The target is a Tsi6 domain-containing protein from Bacteroidota, and the sequence here may be just one domain of it. The binder is a helical minibinder of 80 residues.

Target sequence: MNYKEVNTKKEYNNLLNELSIESKILAVKYPEISIYKSIYNQIGDIQSMIHNNIKLSENDIYKKYSIGAIAVKNFDCEKDIFGRKLQDLFGALFEYWNMPES

Starting binder: MRSRIRNLLLGAWYYIYESDESPGSSPEYRREMLEKALSLLEEAAREARREGPSARRYRRRIRTLYRIAVQKLDELERES

In silico complex, binder last:
């Protein structure tokens, strides 16, 4: 798999936009699979949190966002780039505020 | 790019999450999940010590997850 992890705030926000579109498409196509809507809503929440300059503690990130666990449980990250992107989105959130802009 | 510690923390968090979010799971299954999480966190701690100061940010995350897992184990023991 040729996935490059995000290392800047610009790259992180690009990943957010990308996954927002992808998860919305999946939620519409498979409405019976609740995790897609959950992912979509959580991405929107992360976008709002960043926009409003809200800096959560690590404990609060774990309490508020299940994207990392959803990714591990439901996707083979070695074969599924969507799952790999979700893992990166969650893991990099802990570092977002310390990342360079670009 | 991605350190092994980050992957261990993802796995540990998954097991902690699974221990809470598995409706109908037995206390034994939930305990097993929490013990798996602690095992991964102990490995992450060993890795963080080997890496030294460059892994400092991960040490706090490891401690946070360790505390959460131990708290959930203690609750489980009191309920069973």
């Amino acid at each position: 798999m040729n996935y490059k992890e995000v290392n800047t705030k610009k790259e992180y926000n690009n990943l957010l936009n990308e996954l927002s579109i992808e998860s919305k498409i999946l939620a519409v196509k498979y409405p019976e699979i609740s995790i897609y809507k959950s992912i979509y809503n959580q991405i929107g929440d992360i976008q709002s949190m960043i926009h409003n300059n809200i800096k959560l503690s690590e404990n609060d990130i774990y309490k508020k966002y299940s994207i990392g666990a959803i990714a591990v449980k439901n996707f083979d990250c070695e074969k599924d780039i969507f799952g790999r992107k979700l893992q990166d989105l969650f893991g990099a959130l802990f570092e977002y505020w310390n990342m360079p802009e670009s | 790019m991605r350190s092994r510690i980050r992957n261990l923390l993802l796995g540990a968090w998954y097991y902690i999450y699974e221990s809470d979010e598995s409706p109908g799971s037995s206390p034994e299954y939930r305990r097993e999940m929490l013990e798996k999480a602690l095992s991964l966190l102990e490995e992450a701690a060993r890795e963080a010590r080997r890496e030294g100061p460059s892994a400092r940010r991960y040490r706090r995350r490891i401690r946070t997850l360790y505390r959460i897992a131990v708290q959930k184990l203690d609750e489980l023991e009191r309920e069973s």

The site is mostly helical. The target offers aromatic rings (Y62, F90, F94) and a stretch of small or nonpolar residues (S66, G68, A69, V72), along with charged and polar groups such as E5, E58, N59, K73, R84 and Q87. The binder starts with its first and third helices against this surface.

Every structure and outcome here comes from computation, and none from a binding measurement. Each trial makes substitutions in the best design so far, called the parent.

## Trial 1: Positions 6, 9, 58 and 65

Does predicted binding get worse or better with R6L, L9I, Y58I and L65V? Most likely neither, so the starting design remains the parent.

The binder settles into a different pose. Its R6 forms salt bridges with target E5 and D88, whereas L6 only rests against E5. Shortening binder L65 to valine goes with losing target Y62. The new I9 grazes target Q87, and binder position 58 stays off the interface. The new pose may offset the losses.

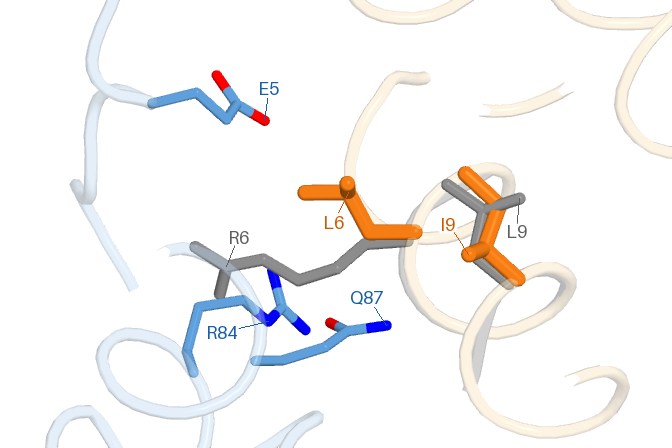
R6L and L9I near target E5, R84 and Q87, with the old binder laid onto the new pose, old side chains in gray, new ones in orange and target residues in blue. Each close-up shows one of several predicted models, with close polar atoms joined by dashes; some don't hold up in repeat predictions, and the text doesn't count them.

## Trial 2: The ring at position 13

Which direction does predicted binding move with W13F? Upward, by a wide margin.

In the binder's first helix, W13 lies against target Y62 and F90. Phenylalanine keeps those partners and adds S66, G68 and A69, while binder L10 also gains G68. Small residues leave a helix backbone exposed, and the more compact ring probably nestles closer to it. W13F is carried forward.

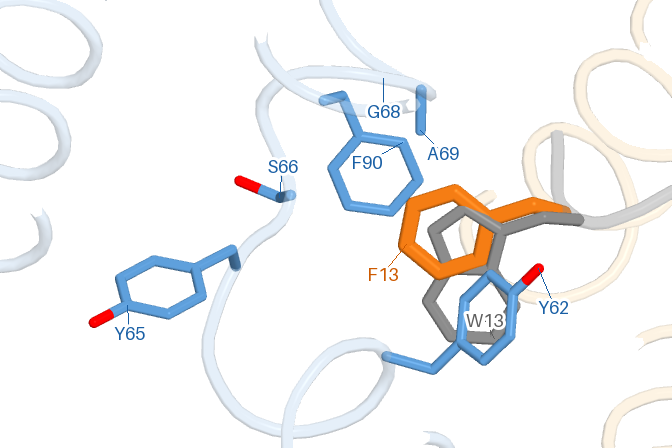
W13F among target Y62, Y65, S66, G68, A69 and F90.

## Trial 3: Along the first helix

Is the combination of R6E, Y14M and Y17D an upgrade over the parent for predicted binding? Yes, it's an upgrade.

Binder R6 pairs with target E5 and D88 but sits near the like-charged R84; E6 merely brushes G91. M14 keeps the tyrosine's contacts with target A69, V72 and K73. D17 gives up target S66, keeps A69 and forms a salt bridge with K73. Elsewhere, binder L10 gains target V72, and binder R61 hydrogen-bonds to target Y62. Better charge matching may contribute, though no substitution can be credited alone. All three enter the parent.

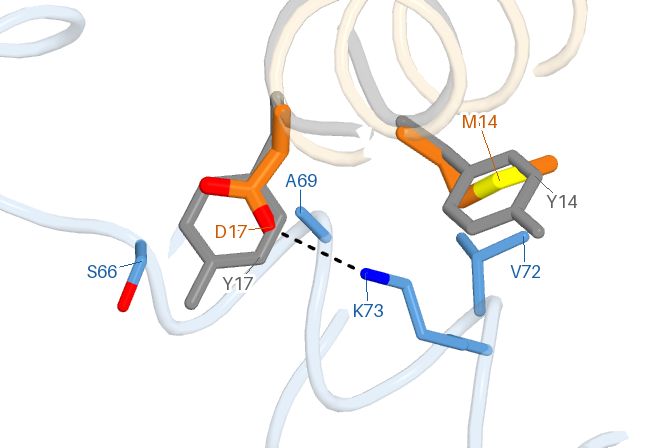
Y14M and Y17D beside target S66, A69, V72 and K73.

## Trial 4: The opening loop and third helix

How does predicted binding shift, if at all, with R2L, R61K, T64D and L65Q? It shifts sharply downward, and the parent stays.

The variant cannot be placed reliably on the target. In the parent, R2 hydrogen-bonds to target Q87, R61 engages E58, Y62 and F94, T64 meets N59, and L65 leans on Y62. Leucine has no hydrogen-bonding side chain, lysine lacks arginine's broad tip, and aspartate brings negative charge near target E58. Any of these, or the polar Q65, could be costly.

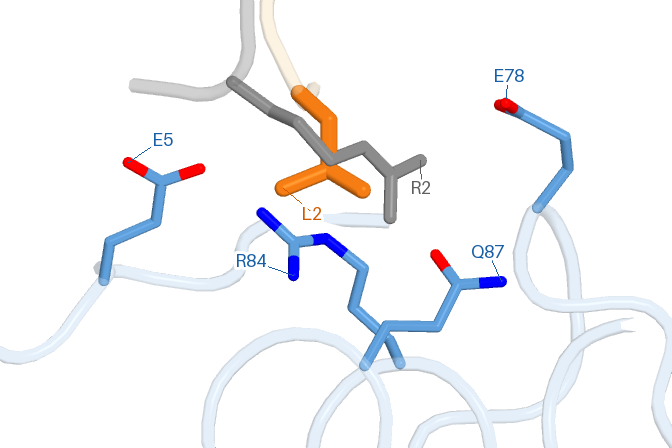
R2L near target E5, E78, R84 and Q87, with the variant laid onto the parent's pose.

## Trial 5: Alanine at position 6

What does E6A do to the binder's predicted affinity? It lowers it greatly, so E6 stays.

Binder E6 only skims target G91, yet the alanine variant has no dependable pose. The contacts don't explain a loss this large.

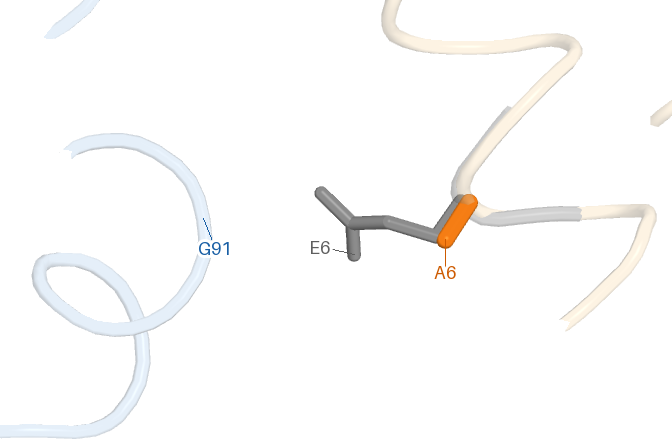
E6A beside target G91, with the variant laid onto the parent's pose.

## Trial 6: Asparagine at position 61

How does R61N fare against the target compared with the parent? It is predicted to fare worse, and is dropped.

From the third helix, binder R61 lies against target E58 and F94 and hydrogen-bonds to Y62, with a backbone hydrogen bond to E58 as well. With asparagine the pose changes, and N61 bonds to the target backbone at Q87 and G91. The short amide probably cannot span the arginine's partners.

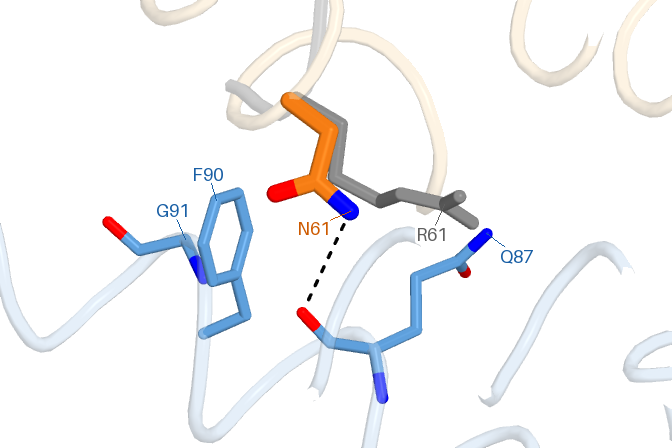
R61N near target Q87, F90 and G91, with the old binder laid onto the new pose.

## Trial 7: Positions 6, 10, 65 and 68

Does predicted binding get worse or better with E6N, L10M, L65Y and I68D? Much worse, most likely, and the parent is kept.

No trustworthy pose emerges. The parent's L10 fits against target G68, V72 and Q87, and its L65 against Y62, while its E6 and I68 make only glancing contact. Reshaping the leucines or putting a charge near target Y62 may spoil the fit, but E6, already sensitive to replacement, is also gone.

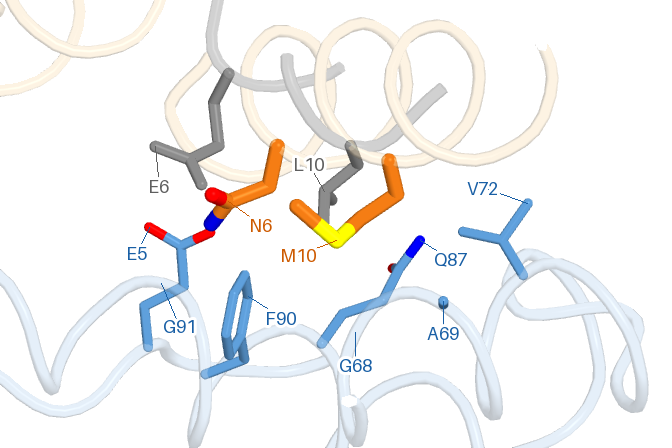
L10M and E6N with target E5, G68, V72, Q87, F90 and G91.

## Trial 8: Glutamate at position 61

Which direction does predicted binding move with R61E? Steeply downward, so R61 stays.

The arginine's contacts with target E58, Y62 and F94 disappear as the binder adopts another pose. There, E61 forms a salt bridge with target R84 but lies close to the negative E5 and D88. Repulsion from target E58 plausibly disfavors the original pose, which would explain why glutamate does worse than neutral asparagine.

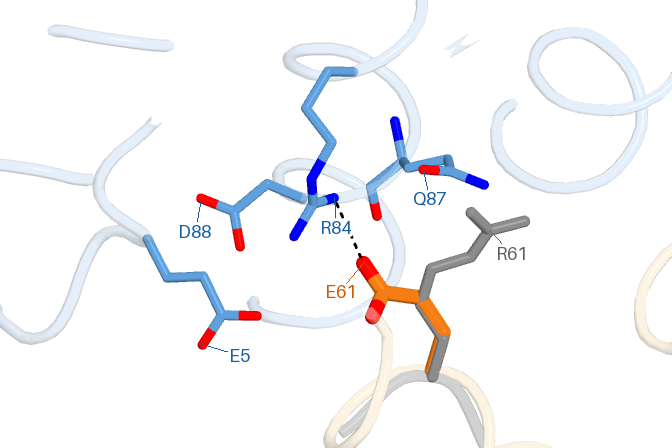
R61E near target E5, R84, Q87 and D88, with the old binder laid onto the new pose.

## Trial 9: Tryptophan at position 13

Is F13W an upgrade over the parent for predicted binding? No, it's a large downgrade, and F13 stays.

Binder F13 contacts target Y62, S66, G68, A69 and F90, while restoring tryptophan leaves the binder's placement uncertain. Phenylalanine has now come out well ahead in two sequence backgrounds, suggesting that the larger double ring fits this spot poorly.

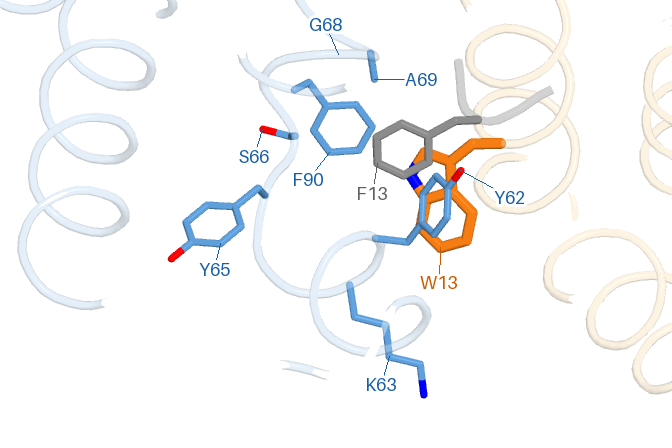
F13W among target Y62, Y65, S66, G68, A69 and F90.

## Trial 10: Positions 1, 11, 60 and 70

How does predicted binding shift, if at all, with M1H, G11D, R60S and V70S? It shifts upward.

Binder R60's salt bridge with target E58 becomes a hydrogen bond from S60. H1 loses M1's backbone hydrogen bond to target E5 and only brushes E5 and R84. D11 grazes target V72, binder position 70 stays out of contact, and binder D17 loses its salt bridge with target K73.

These contacts don't readily explain the gain. A compact serine may suit the space beside target E58, but its effect is not isolated. All four substitutions are carried forward.

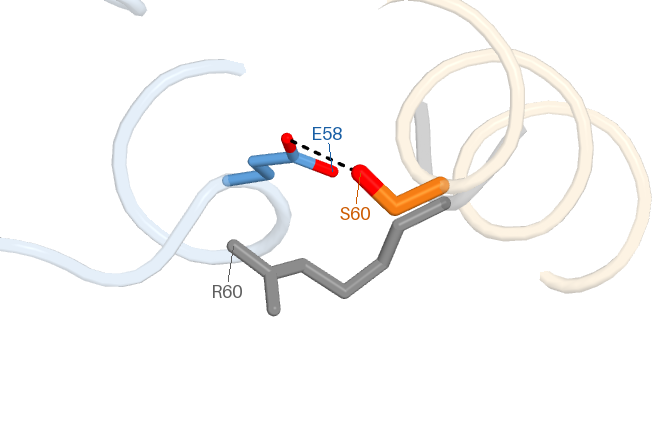
R60S beside target E58.

## Trial 11: Positions 10, 18, 57 and 67

What do L10N, E18Y, R57M and R67K do to predicted affinity? They lower it substantially, and none is kept.

The variant finds no convincing pose. Binder L10, which sits against target G68, V72 and Q87, turns polar, and E18 loses the charge that pairs with target K73. These seem likelier causes than the changes at binder R57 and R67, which only skim target E95 and N59, though the trial cannot separate them.

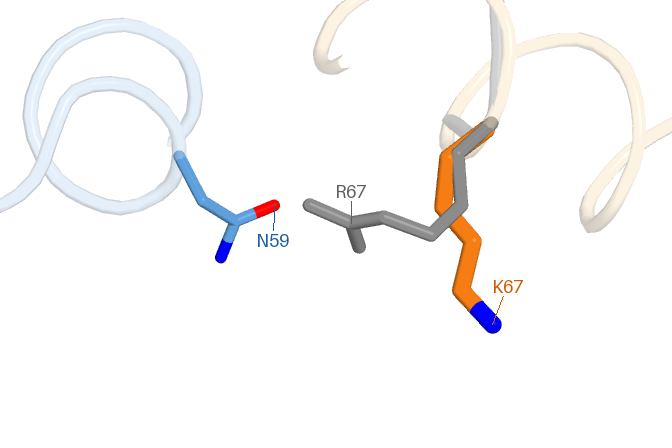
R67K near target N59, with the variant laid onto the parent's pose.

## Trial 12: Positions 16, 64 and 79

How does the variant with I16V, T64I and E79L fare compared with the parent? It is predicted to fare far worse, and is set aside.

Binder I64 keeps threonine's contacts with target E58 and N59 and adds Y62, while positions 16 and 79 remain off the interface. However, packing is lost between binder R2 and target Q87, L10 and G68, and R61 and E58. A local gain may come with poorer seating across the site.

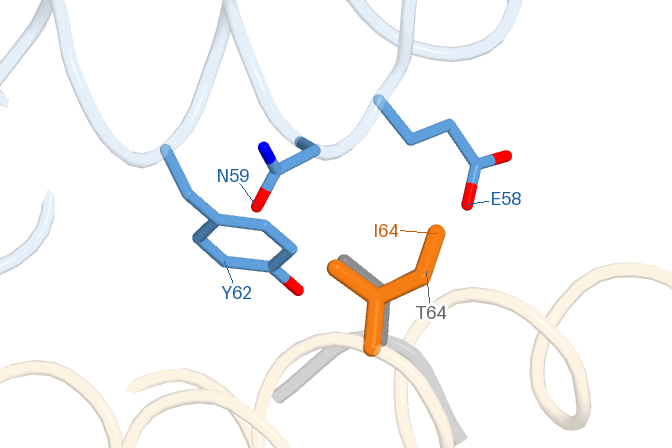
T64I with target E58, N59 and Y62.

## Trial 13: Along the third helix

Does predicted binding get worse or better with T64I, Y66H, Q71E and E77R? Most likely neither, so the parent stands.

Here binder I64 meets target E58 and N59 just as threonine does, and the other substituted positions make no lasting contact. Binder R61 gains packing against target Y62 but loses its backbone hydrogen bond to E58, and binder R2 is no longer close to target R84. Isoleucine at 64 appears tolerable in this company.

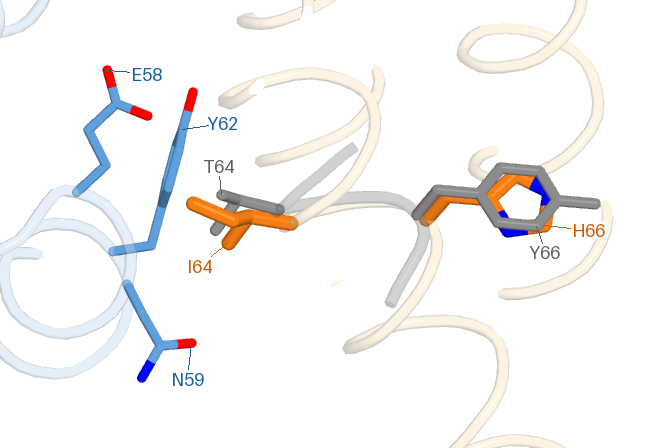
T64I and Y66H with target E58, N59 and Y62.

## Trial 14: Positions 6, 57, 60 and 65

Which direction does predicted binding move with E6K, R57M, S60F and L65V? Far downward, leaving the parent unchanged.

The variant has no reliable placement. It reverses the charge at binder position 6, removes a positive charge near target E95, replaces the serine that bonds to target E58 with a bulky ring, and shortens the leucine against target Y62. Nonpolar groups may suit those acidic residues poorly, but the blame cannot be assigned.

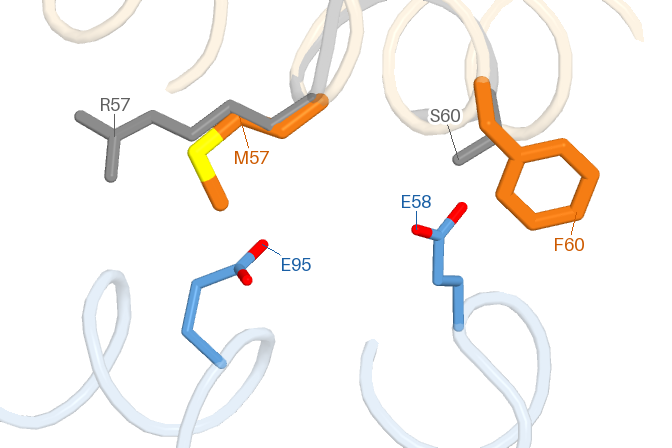
S60F and R57M near target E58 and E95, with the variant laid onto the parent's pose.

## Trial 15: Positions 64, 66 and 72

Is the set T64I, Y66H and K72A an upgrade for predicted binding? No, it's a major downgrade, and it is discarded.

The pose becomes uncertain, although of these binder residues only T64 touches the target in the parent, at E58 and N59. Trial 13 tolerates T64I and Y66H, which casts suspicion on K72A, but that variant also carries Q71E and E77R. The contacts leave this result unexplained.

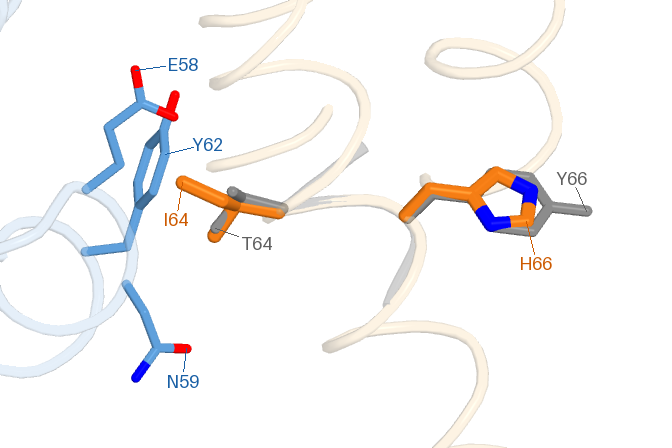
T64I and Y66H near target E58, N59 and Y62, with the variant laid onto the parent's pose.

## Trial 16: Positions 2, 13, 67 and 68

How does predicted binding shift, if at all, with R2E, F13T, R67Y and I68W? It shifts a long way downward, and the parent is retained.

Again no pose can be trusted. Threonine probably cannot cover binder F13's patch of target Y62, S66, A69 and F90. The variant also replaces the arginine that bonds to target Q87 and puts large rings where binder R67 and I68 lightly touch target N59, so several causes are possible.

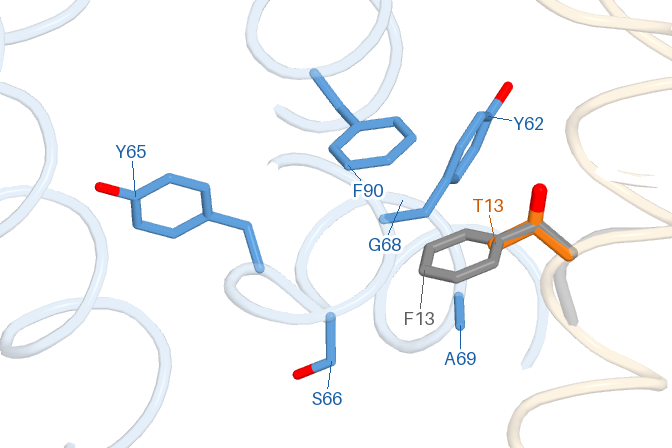
F13T among target Y62, S66, A69 and F90, with the variant laid onto the parent's pose.

## What this target wants

The best design comes from trial 10 and is predicted to bind far better than the start, with a confidently modelled interface. It carries M1H, R6E, G11D, W13F, Y14M, Y17D, R60S and V70S.

Final binder: HRSRIENLLLDAFMYIDESDESPGSSPEYRREMLEKALSLLEEAAREARREGPSARRYRSRIRTLYRIASQKLDELERES

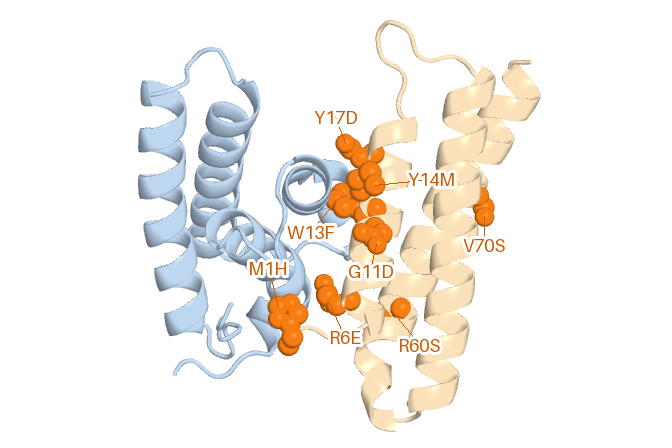
The final complex, with the target in pale blue, the binder in pale orange and side chains that differ from the start as orange spheres.

Single substitutions give the clearest guidance. The predictions favor phenylalanine at binder position 13, against target Y62, F90 and the small residues nearby. They favor arginine at 61, reaching target E58, Y62 and F94, and glutamate over alanine at 6, for reasons the contacts don't reveal.

Other preferences rest on combined substitutions and are less certain. The favored design sets nonpolar L10 and M14 around target V72, acidic E18 against K73, and R2 against Q87. Its small polar S60 and T64 sit by target E58, and its L65 meets Y62.

The predictions argue against tryptophan at binder position 13, asparagine or especially glutamate at 61, and alanine at 6. More tentatively, they disfavor polar side chains at 10 or 13 and a bulky ring at 60.